Q: The starting design is an 81-residue minibinder against 4-oxalomesaconate tautomerase from Pseudomonadota.

Target: MLAVPYMQMRGGSSKGLYFLASDLPRNEALRDQVILDAVGRDARQIDGLGGGNPLTSKVAVVSKSSLPECDIDYLFVQVVVGENRVDTSPNCGNILAGVGAFAIENGLVDAQDGITIVRVNMVNSGNRCDLDVQTPNQKVQYEGDAAIDGVPGTAAPVICNYKDIAGSITGILLPTGNIKDTFDGVEVTCIDNGMPVVLMRASDLGVSGYESADELNANETLKAKIESIRLQAGEAMNLGDVTDKVVPKMSLIARPVDGGHICSRTFIPRVCHTAIGVLGAVSVATAAAMPGNVAEGIAEVPEGDVKTISVEHPSGEFSMTLTFDQQNNVTKAGLLRTARLLARGELFVPINK

Binder: SEVEFVRELIKELVFAKIEEAEETVKSIAESLYERGLVTEEEKERMIEKFRETGDPDYTLQVLFFVLGRVKEREDDDDDDR

This is the structural model for those sequences.
């Protein structure tokens, strides 16, 4: 049996095994065999530490980064339950939430007093994310008052800040010069942070805002109304003639129903998205947080210069933390997550196959 | 400059035609790869994400990440004293 150092952590609403890359074989095929043995190869994962479920069959492989702007490299590995294989094509933002604490606990990053920023290169996607990890007295704190969907109780917040989204968000403008405009008798809020979006109340278009993407895509009368508004808004936003263009996106807005702060259905621009894109969600949340916007009275946006806003969409919700300056410009955007160290030690896998 | 190059790619994406959006994403991804601004894997992922969603949002995220990187490089070059 080979002894492999590990930590088992809840990251976001997922649970997984975290390894230093240096504690695993350098050869990728051998590394993946160790991971499969560690998590469990059968559907119950009875000879491993996995839970027999995709959300509990996740692995992070963490190393120091060679990139000058990053502290660590994070490789996400999904064990495919019952199929005796791994998949590294997806990214996992939930497991990411534990990576900063893991890096600090294993000496890859020196803790600061208060908050330690861990700069992450997400190897699967090439994306960059900075993690704000709570480290009072230069030690990782796991307990706190933050809550996330799908996790009972509370924990210390981990803010997953997507690098350079804040730069684009600080350029957010009201491109019409107005917080609200009216096209075809429908009030809208037009916002442009590099992804132009027009918000309108679903009820003003004769729909609930809770329809499936398929139901909305089949509604030709609705789509014609949305398109008429889009063409007028595009001109008013200085996008010119948008008849055949991919912008602006058109978001139907309704009262939240699943614990979020606003409900959305976003057309991109002629087909309703099955979820919502990251920049689209940031635009919706930013507009909803501005006084006088079209979602006033139906969105439940919290007060303060730092706001956590959850945007409901057809496939779930997208939650973000937005920081505003004194002029109501967004200066920082992040995802609120939590993480908890559950176990650490050595796990034992077969030697030589 | 590379800042101006990336900004022009952002404009190309934002003003892309609906029926040409996939080809625009492919062209942007290839242009970034040829300049060494993204890896081959990042290039392929940009194209895959558009095919999965029909939404250029992920491609625009990558362009903003690249823009920040190239701005940082140009600022470093200008800080010699």
């Amino acid at each position: 049996m080979l002894a492999v150092p590990y930590m088992q952590m809840r990251g976001g609403s997922s649970k997984g095994l975290y390894f230093l890359a240096s504690d695993l074989p350098r050869n990728e095929a051998l590394r993946d065999q160790v991971i499969l043995d560690a998590v469990g190869r059968d559907a119950r994962q009875i000879d491993g530490l996995g839970g027999g479920n995709p959300l509990t069959s996740k692995v992070a492989v963490v190393s120091k980064s060679s990139l000058p702007e990053c502290d660590i490299d994070y490789l996400f590995v999904q064990v495919v339950v019952g199929e005796n294989r791994v998949d590294t094509s997806p990214n996992c933002g939930n497991i990411l939430a534990g990576v900063g604490a893991f890096a600090i606990e294993n000496g890859l990053v020196d803790a600061q007093d208060g908050i330690t920023i861990v700069r992450v290169n997400m190897v699967n996607s090439g994306n960059r994310c900075d993690l704000d990890v709570q480290t009072p007295n230069q030690k990782v704190q796991y307990e706190g008052d933050a809550a996330i969907d799908g996790v009972p109780g509370t924990a210390a917040p981990v803010i997953c800040n997507y690098k350079d989204i804040a730069g684009s968000i600080t350029g957010i403008l009201l491109p019409t010069g107005n917080i609200k405009d009216t096209f075809d008798g429908v009030e809208v809020t037009c916002i442009d942070n590099g992804m132009p979006v027009v918000l309108m109340r679903a009820s003003d278009l004769g729909v609930s805002g809770y329809e499936s993407a398929d139901e909305l895509n089949a509604n030709e009368t609705l789509k014609a109304k949305i398109e008429s508004i889009r063409l007028q808004a595009g001109e008013a936003m200085n996008l010119g003639d948008v008849t055949d263009k991919v912008v602006p996106k058109m978001s139907l807005i309704a009262r939240p129903v699943d614990g979020g702060h606003i409900c959305s259905r976003t057309f991109i621009p002629r087909v309703c998205h099955t979820a919502i894109g990251v920049l689209g969600a940031v635009s919706v949340a930013t507009a909803a947080a501005m006084p006088g916007n079209v979602a006033e009275g139906i969105a439940e946006v919290p007060e303060g210069d730092v706001k956590t806003i959850s945007v409901e969409h057809p496939s779930g919700e997208f939650s973000m933390t937005l920081t505003f300056d004194q002029q109501n410009n967004v200066t920082k955007a992040g995802l609120l997550r939590t993480a908890r160290l559950l176990a650490r030690g050595e796990l034992f896998v077969p030697i030589n196959k | 400059s590379e800042v101006e190059f990336v900004r022009e790619l952002i404009k190309e994406l934002v003003f892309a035609k609906i029926e040409e959006a996939e080809e625009t994403v492919k062209s942007i991804a290839e242009s970034l790869y040829e300049r060494g601004l993204v890896t081959e894997e990042e290039k392929e992922r940009m194209i895959e994400k558009f095919r999965e969603t029909g939404d250029p949002d992920y491609t625009l995220q990558v362009l903003f990440f690249v823009l920040g990187r190239v701005k940082e490089r140009e600022d470093d070059d200008d800080d010699d004293r």

How does it sit?

A: The binder's Ala16 and Ile18 form backbone hydrogen bonds with a target loop, at Val246 and Asp244. Binder Asp55 forms a salt bridge with target Lys249. The binder's fourth helix lays Asp57, Leu60, Gln61 and Phe64 around target Leu279. All structures and outcomes here come from computed predictions, not measurements.

Q: With that baseline, the first mutant has glutamine in place of Glu2 and glycine in place of Glu42, two binder residues without stable target contacts. How do you rate it?

A: Very harmful, most likely. Neither new residue engages the target, and binder Phe15 loses target Leu239, though binder Phe65 gains target Arg128. Glycine may destabilize the third helix, but its effect isn't isolated.

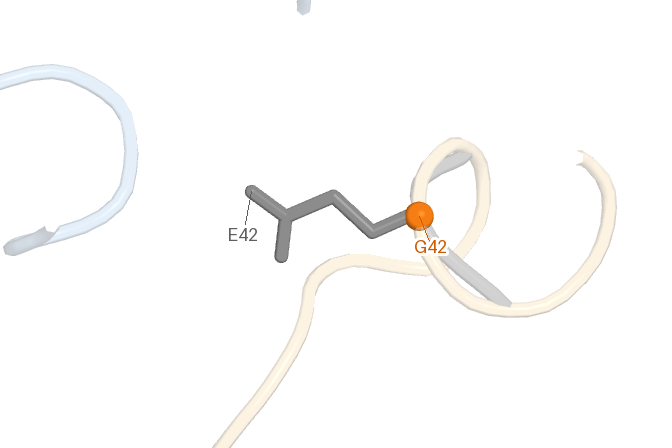
Glycine in place of Glu42, old binder overlaid on the new pose, with old in gray, new in orange and no target residue near enough to appear in blue. Dashes in these pictures mark polar contacts in a single prediction; the text counts only contacts that most of the models share.

Q: Take tyrosine in place of Glu42 and tryptophan in place of Gln61, which rests on target Val278 and Leu279. Is that affinity-enhancing, affinity-reducing or neutral?

A: Predicted neutral, so the baseline stays. The tyrosine meets target Ser125, and the tryptophan adds target Tyr162, Ile165 and Leu335. There seems to be room for a ring, with little reward for filling it.

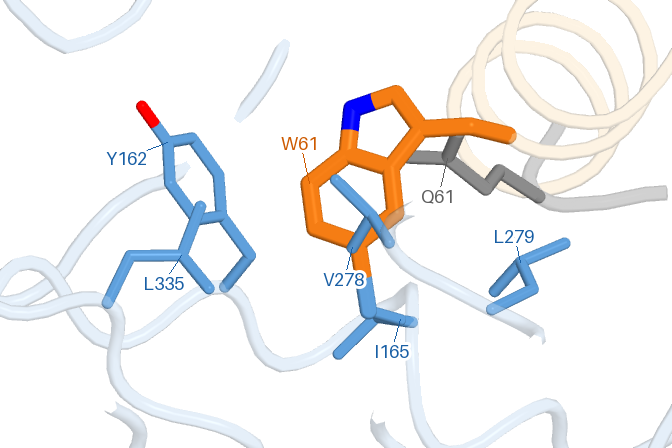
Tryptophan in place of Gln61, among target Tyr162, Ile165, Val278, Leu279 and Leu335.

Q: How does affinity change with glutamate in place of Arg45, which has no regular partner, and methionine in place of Phe65, which touches target Asn127 and Tyr162?

A: It probably stays about level. Methionine keeps the contact with target Tyr162, suggesting that the binder needs no ring here.

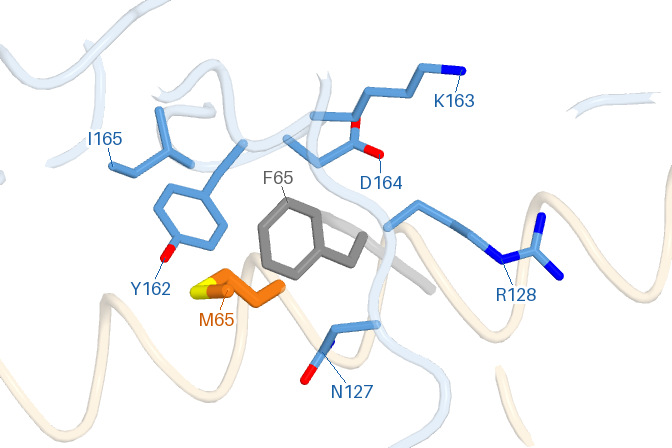
Methionine in place of Phe65, near target Asn127 and Tyr162.

Q: Consider methionine in place of Phe15, tyrosine in place of Ala16 and glutamine in place of Pro56. The phenylalanine touches target Leu239, the alanine bonds to target Val246, and the proline is unengaged. Tell me what happens to affinity.

A: It falls in the prediction, and the binder shifts. The glutamine hydrogen-bonds to target Lys249 and the methionine adds target Lys245, but the backbone bond to Val246 disappears. Tyrosine may be too bulky for that close pairing.

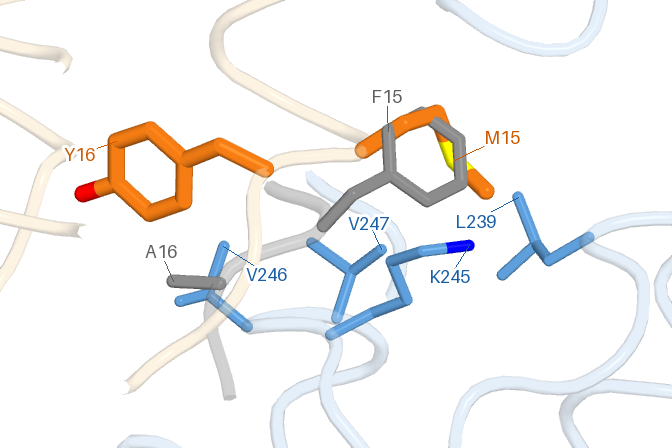
Tyrosine in place of Ala16 and methionine in place of Phe15, beside target Leu239, Lys245 and Val246.

Q: Rate valine in place of Glu19, which has no lasting contact, with alanine in place of Gly68, which grazes target Asp164.

A: Most likely very harmful. The binder can't be placed reliably, and the sparse original contacts don't explain why.

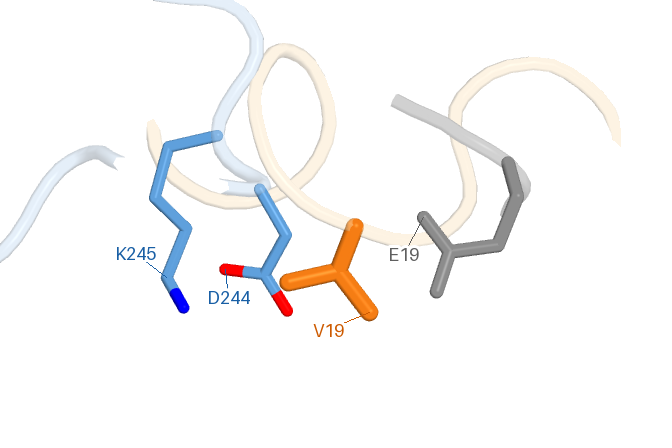
Valine in place of Glu19, overlaid on the baseline pose near target Asp244 and Lys245.

Q: Classify glutamate in place of Gln61, against target Val278 and Leu279, with lysine in place of the unengaged Arg69.

A: Predicted to be strongly affinity-reducing, with no dependable binding arrangement. A charge beside those hydrophobic side chains may be costly, though the lysine could contribute.

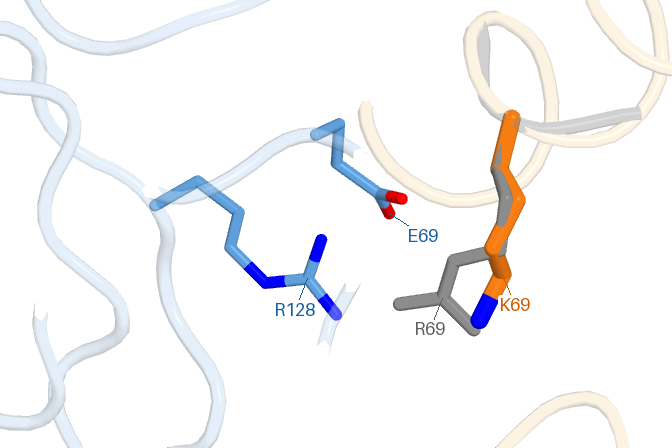
Lysine in place of Arg69, overlaid on the baseline pose near target Glu69 and Arg128.

Q: Binder Asp55 pairs with target Lys249 and hydrogen-bonds to target His273. How does affinity change with asparagine in its place, valine in place of Glu19 and aspartate in place of Glu42?

A: It probably drops sharply, and the binder's position becomes uncertain. Asparagine lacks the charge for the salt bridge, a plausible cause, but the same valine also appears in an earlier poor mutant.

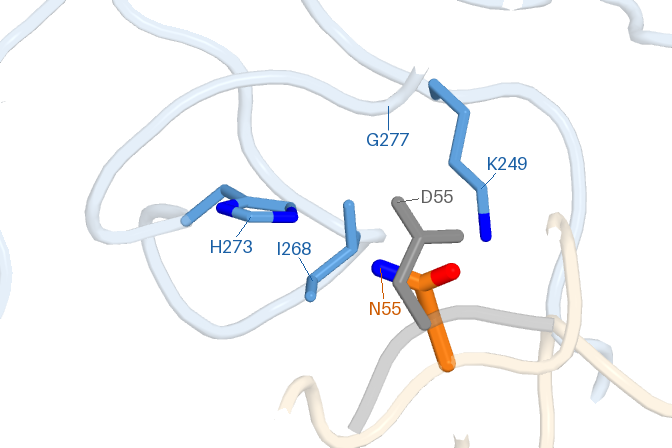
Asparagine in place of Asp55, overlaid on the baseline pose near target Lys249 and His273.

Q: Tell me the effect of tyrosine in place of Leu13, which brushes target Val246, and phenylalanine in place of Val14, which leans on target Val247.

A: Predicted affinity is far lower, and no convincing placement emerges. The larger rings may crowd the target loop.

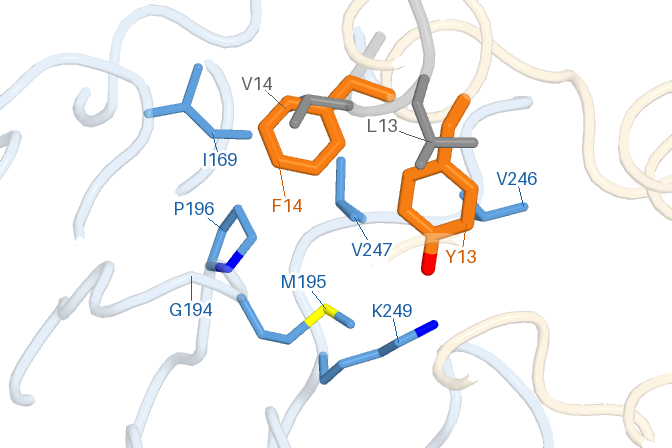
Tyrosine in place of Leu13 and phenylalanine in place of Val14, near target Ile169, Val246 and Val247.

Q: How do you rate tyrosine in place of Gln61, beside target Val278 and Leu279, with alanine in place of Phe65, beside target Asn127 and Tyr162?

A: Neutral, most likely. The tyrosine adds target Ile165, while the alanine only skims target Asn127. Either gain and loss cancel, or neither matters much.

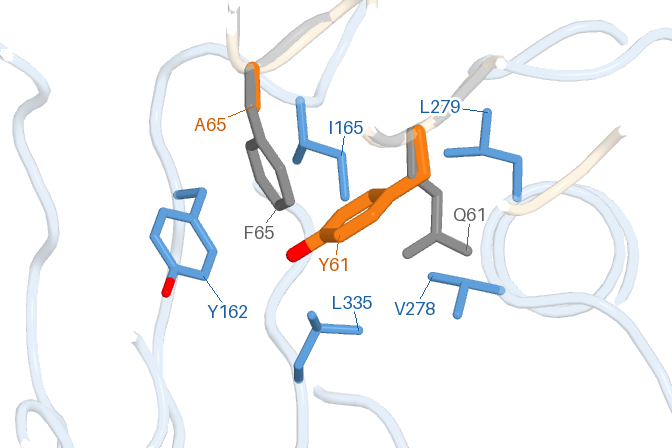
Tyrosine in place of Gln61 and alanine in place of Phe65, old binder overlaid on the new pose, near target Tyr162, Ile165 and Leu279.

Q: Classify arginine in place of the unengaged Glu19 with isoleucine in place of Asp55, the partner of target Lys249.

A: Strongly affinity-reducing in the prediction, without a trustworthy pose. Isoleucine can't form the salt bridge, which may explain it, although position 19 again changes alongside it.

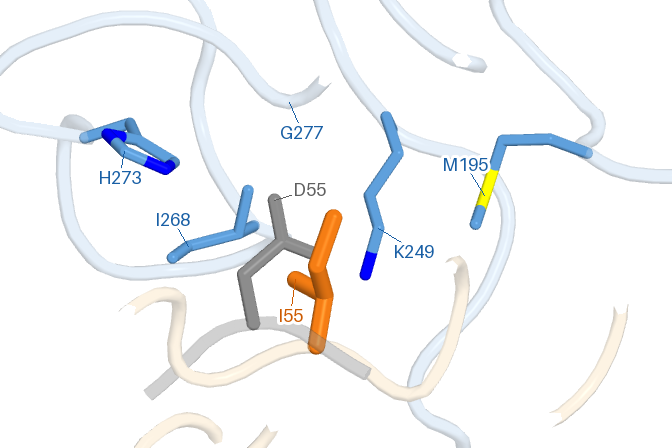
Isoleucine in place of Asp55, overlaid on the baseline pose near target Lys249, Ile268 and His273.

Q: Take aspartate in place of Ala16, threonine in place of Arg45 and alanine in place of Leu60. Originally the first bonds to target Val246, the second is free, and the third covers target Met195 and Leu279. How does affinity change?

A: It probably falls steeply, leaving the pose unresolved. Lost hydrophobic packing or a new charge beside target Val246 could be responsible.

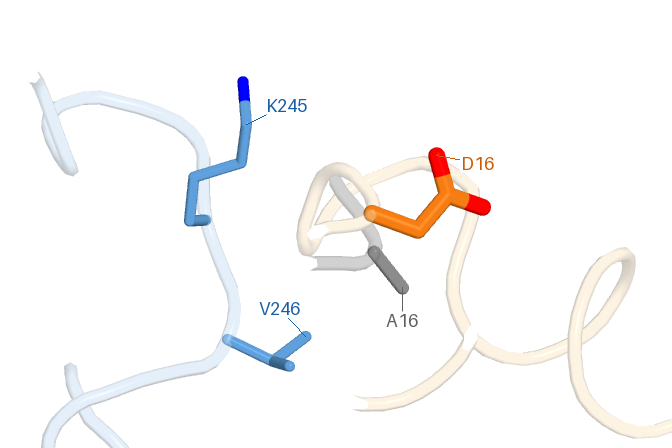
Aspartate in place of Ala16, overlaid on the baseline pose near target Lys245 and Val246.

Q: Tell me the effect of alanine in place of Val14, asparagine in place of Pro56 and tyrosine in place of Asp76. Only the valine has a consistent contact, with target Val247.

A: Predicted affinity rises, and this mutant becomes the baseline. The alanine meets target Ile169, the asparagine hydrogen-bonds to target Lys249, and the tyrosine finds no stable partner. Binder Asp55 keeps its salt bridge but loses its hydrogen bond to target His273. An easier fit and another partner for the lysine may help, though glutamine makes that bond in an earlier, poorer mutant.

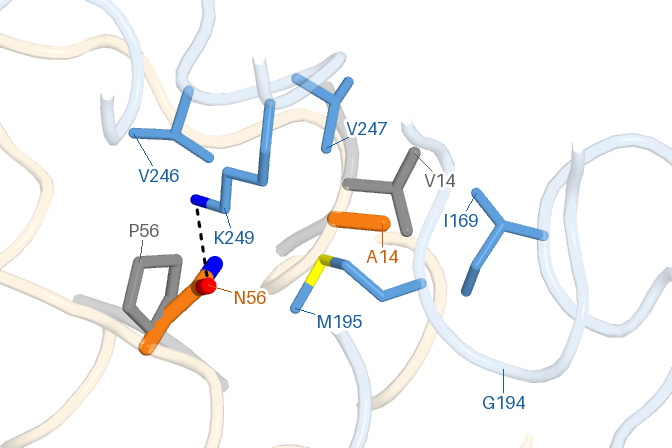
Alanine in place of Val14 and asparagine in place of Pro56, near target Ile169, Val247 and Lys249.

Q: Rate tyrosine in place of Phe64, glutamine in place of Phe65 and methionine in place of the unengaged Arg69. The first phenylalanine touches target Ile165, Ser168, Gly194 and Leu279, the second target Tyr162.

A: Most likely neutral, so none is kept. Hydrogen bonds form from the tyrosine to target Gly194's backbone, the glutamine to target Tyr162, and the methionine's backbone to target Asn127. They may only repay the cost of displacing water.

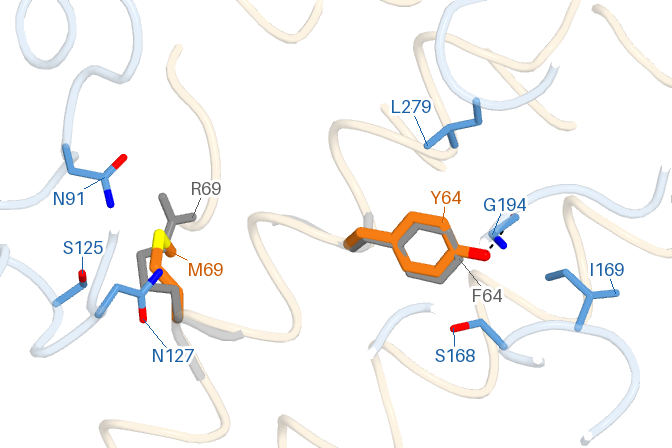
Tyrosine in place of Phe64 and methionine in place of Arg69, old binder overlaid on the new pose, near target Ser125, Asn127 and Gly194.

Q: Classify lysine in place of Ala16, still bonded to target Val246, with glycine in place of Asp55, still paired with target Lys249.

A: Expected to be strongly affinity-reducing, with no reliable placement. Two anchors may be disturbed at once.

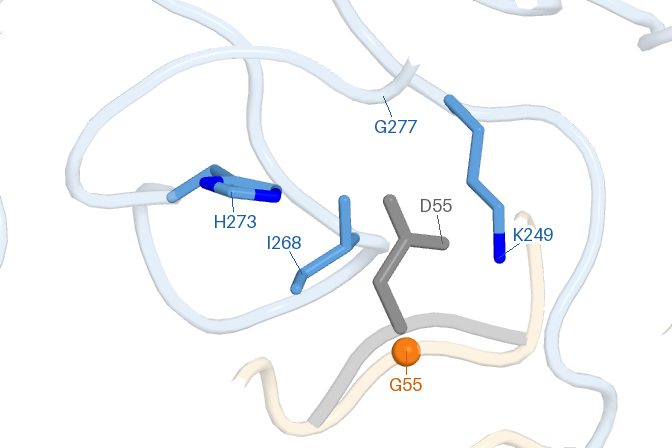
Glycine in place of Asp55, overlaid on the baseline pose near target Lys249 and His273.

Q: How does affinity change with methionine in place of Glu42, which lacks a partner, and valine in place of Ile18, which nestles among target Asp244, Lys245, Val246, Pro269 and Arg270?

A: It probably drops. Valine keeps the backbone bond but no longer reaches target Pro269 or Arg270, while methionine just brushes target Asn127. Isoleucine's extra carbon seems to help span the two target loops.

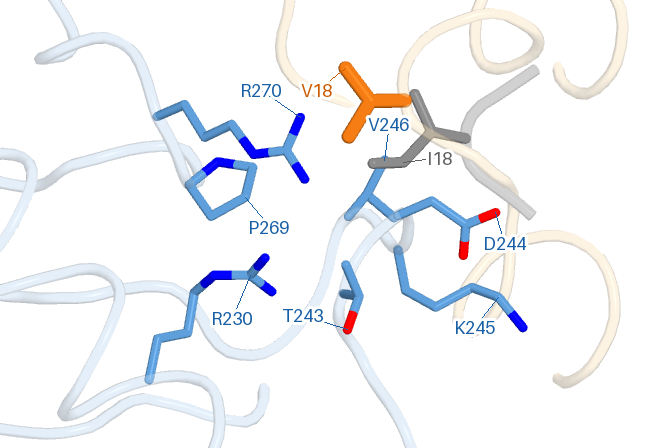
Valine in place of Ile18, among target Asp244, Val246, Pro269 and Arg270.

Q: Tell me the effect of tyrosine in place of Phe64, against target Gly194 and its surroundings, with histidine in place of Gly68, now without a lasting contact.

A: It raises predicted affinity, giving a new baseline. The tyrosine preserves the ring's packing and hydrogen-bonds to target Gly194's backbone, the histidine grazes target Lys163, and binder Phe15 gains target Ile169. The same tyrosine appears in a neutral mutant, so its bond alone can't be credited.

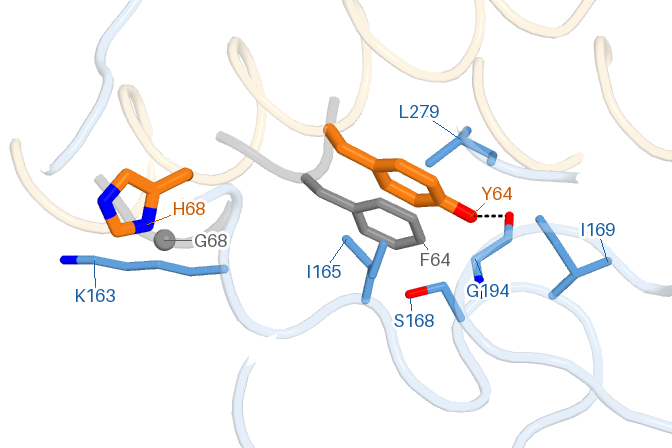
Tyrosine in place of Phe64 and histidine in place of Gly68, near target Lys163, Gly194 and Leu279.

Q: Rate proline in place of Lys17, alanine in place of Glu41 and glutamine in place of Phe65. The lysine touches target Asp244, the glutamate is free, and the phenylalanine touches target Tyr162.

A: Neutral, most likely, and the baseline stands. Proline only skims the target loop, alanine meets target Ser89, and glutamine meets target Asn127. These contacts appear peripheral.

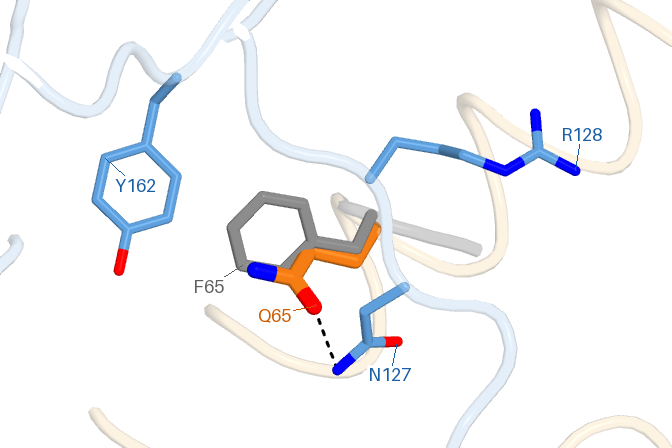
Glutamine in place of Phe65, near target Asn127, Arg128 and Tyr162.

Q: Which design is best overall?

A: The one combining Ala14, Asn56, Tyr64, His68 and Tyr76. It is predicted to bind far better than the start, with a confidently modelled interface.

Its sequence is: SEVEFVRELIKELAFAKIEEAEETVKSIAESLYERGLVTEEEKERMIEKFRETGDNDYTLQVLYFVLHRVKEREDYDDDDR

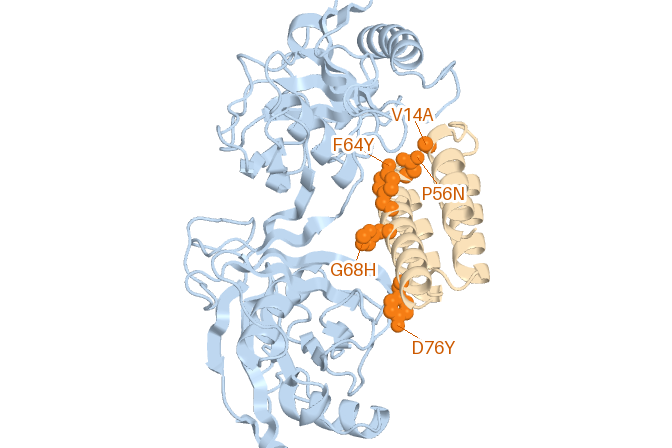
The final complex, target in pale blue and binder in pale orange, with side chains that differ from the start as orange spheres.

Q: What does this target want from a binder?

A: The predictions favor a binder loop that pairs its backbone with target Asp244 and Val246, with a small alanine at binder position 16 and isoleucine at 18. They favor aspartate at 55 and asparagine at 56 facing target Lys249. Around target Leu279, the best design has a hydrophobic leucine at 60 and a tyrosine at 64 that both packs and hydrogen-bonds. Binder Asp57 bonds to the backbone of target Val278 through Gly280, though no mutant tests it.

Binder position 65 appears tolerant, and 61 accepts aromatic rings. The predictions lean against bulk at 13, 14 or 16, shorter side chains at 18 or 60, negative charge at 61, glycine at 42, and replacing Asp55 or Glu19. Every mutant combines mutations, so each of these preferences remains an inference.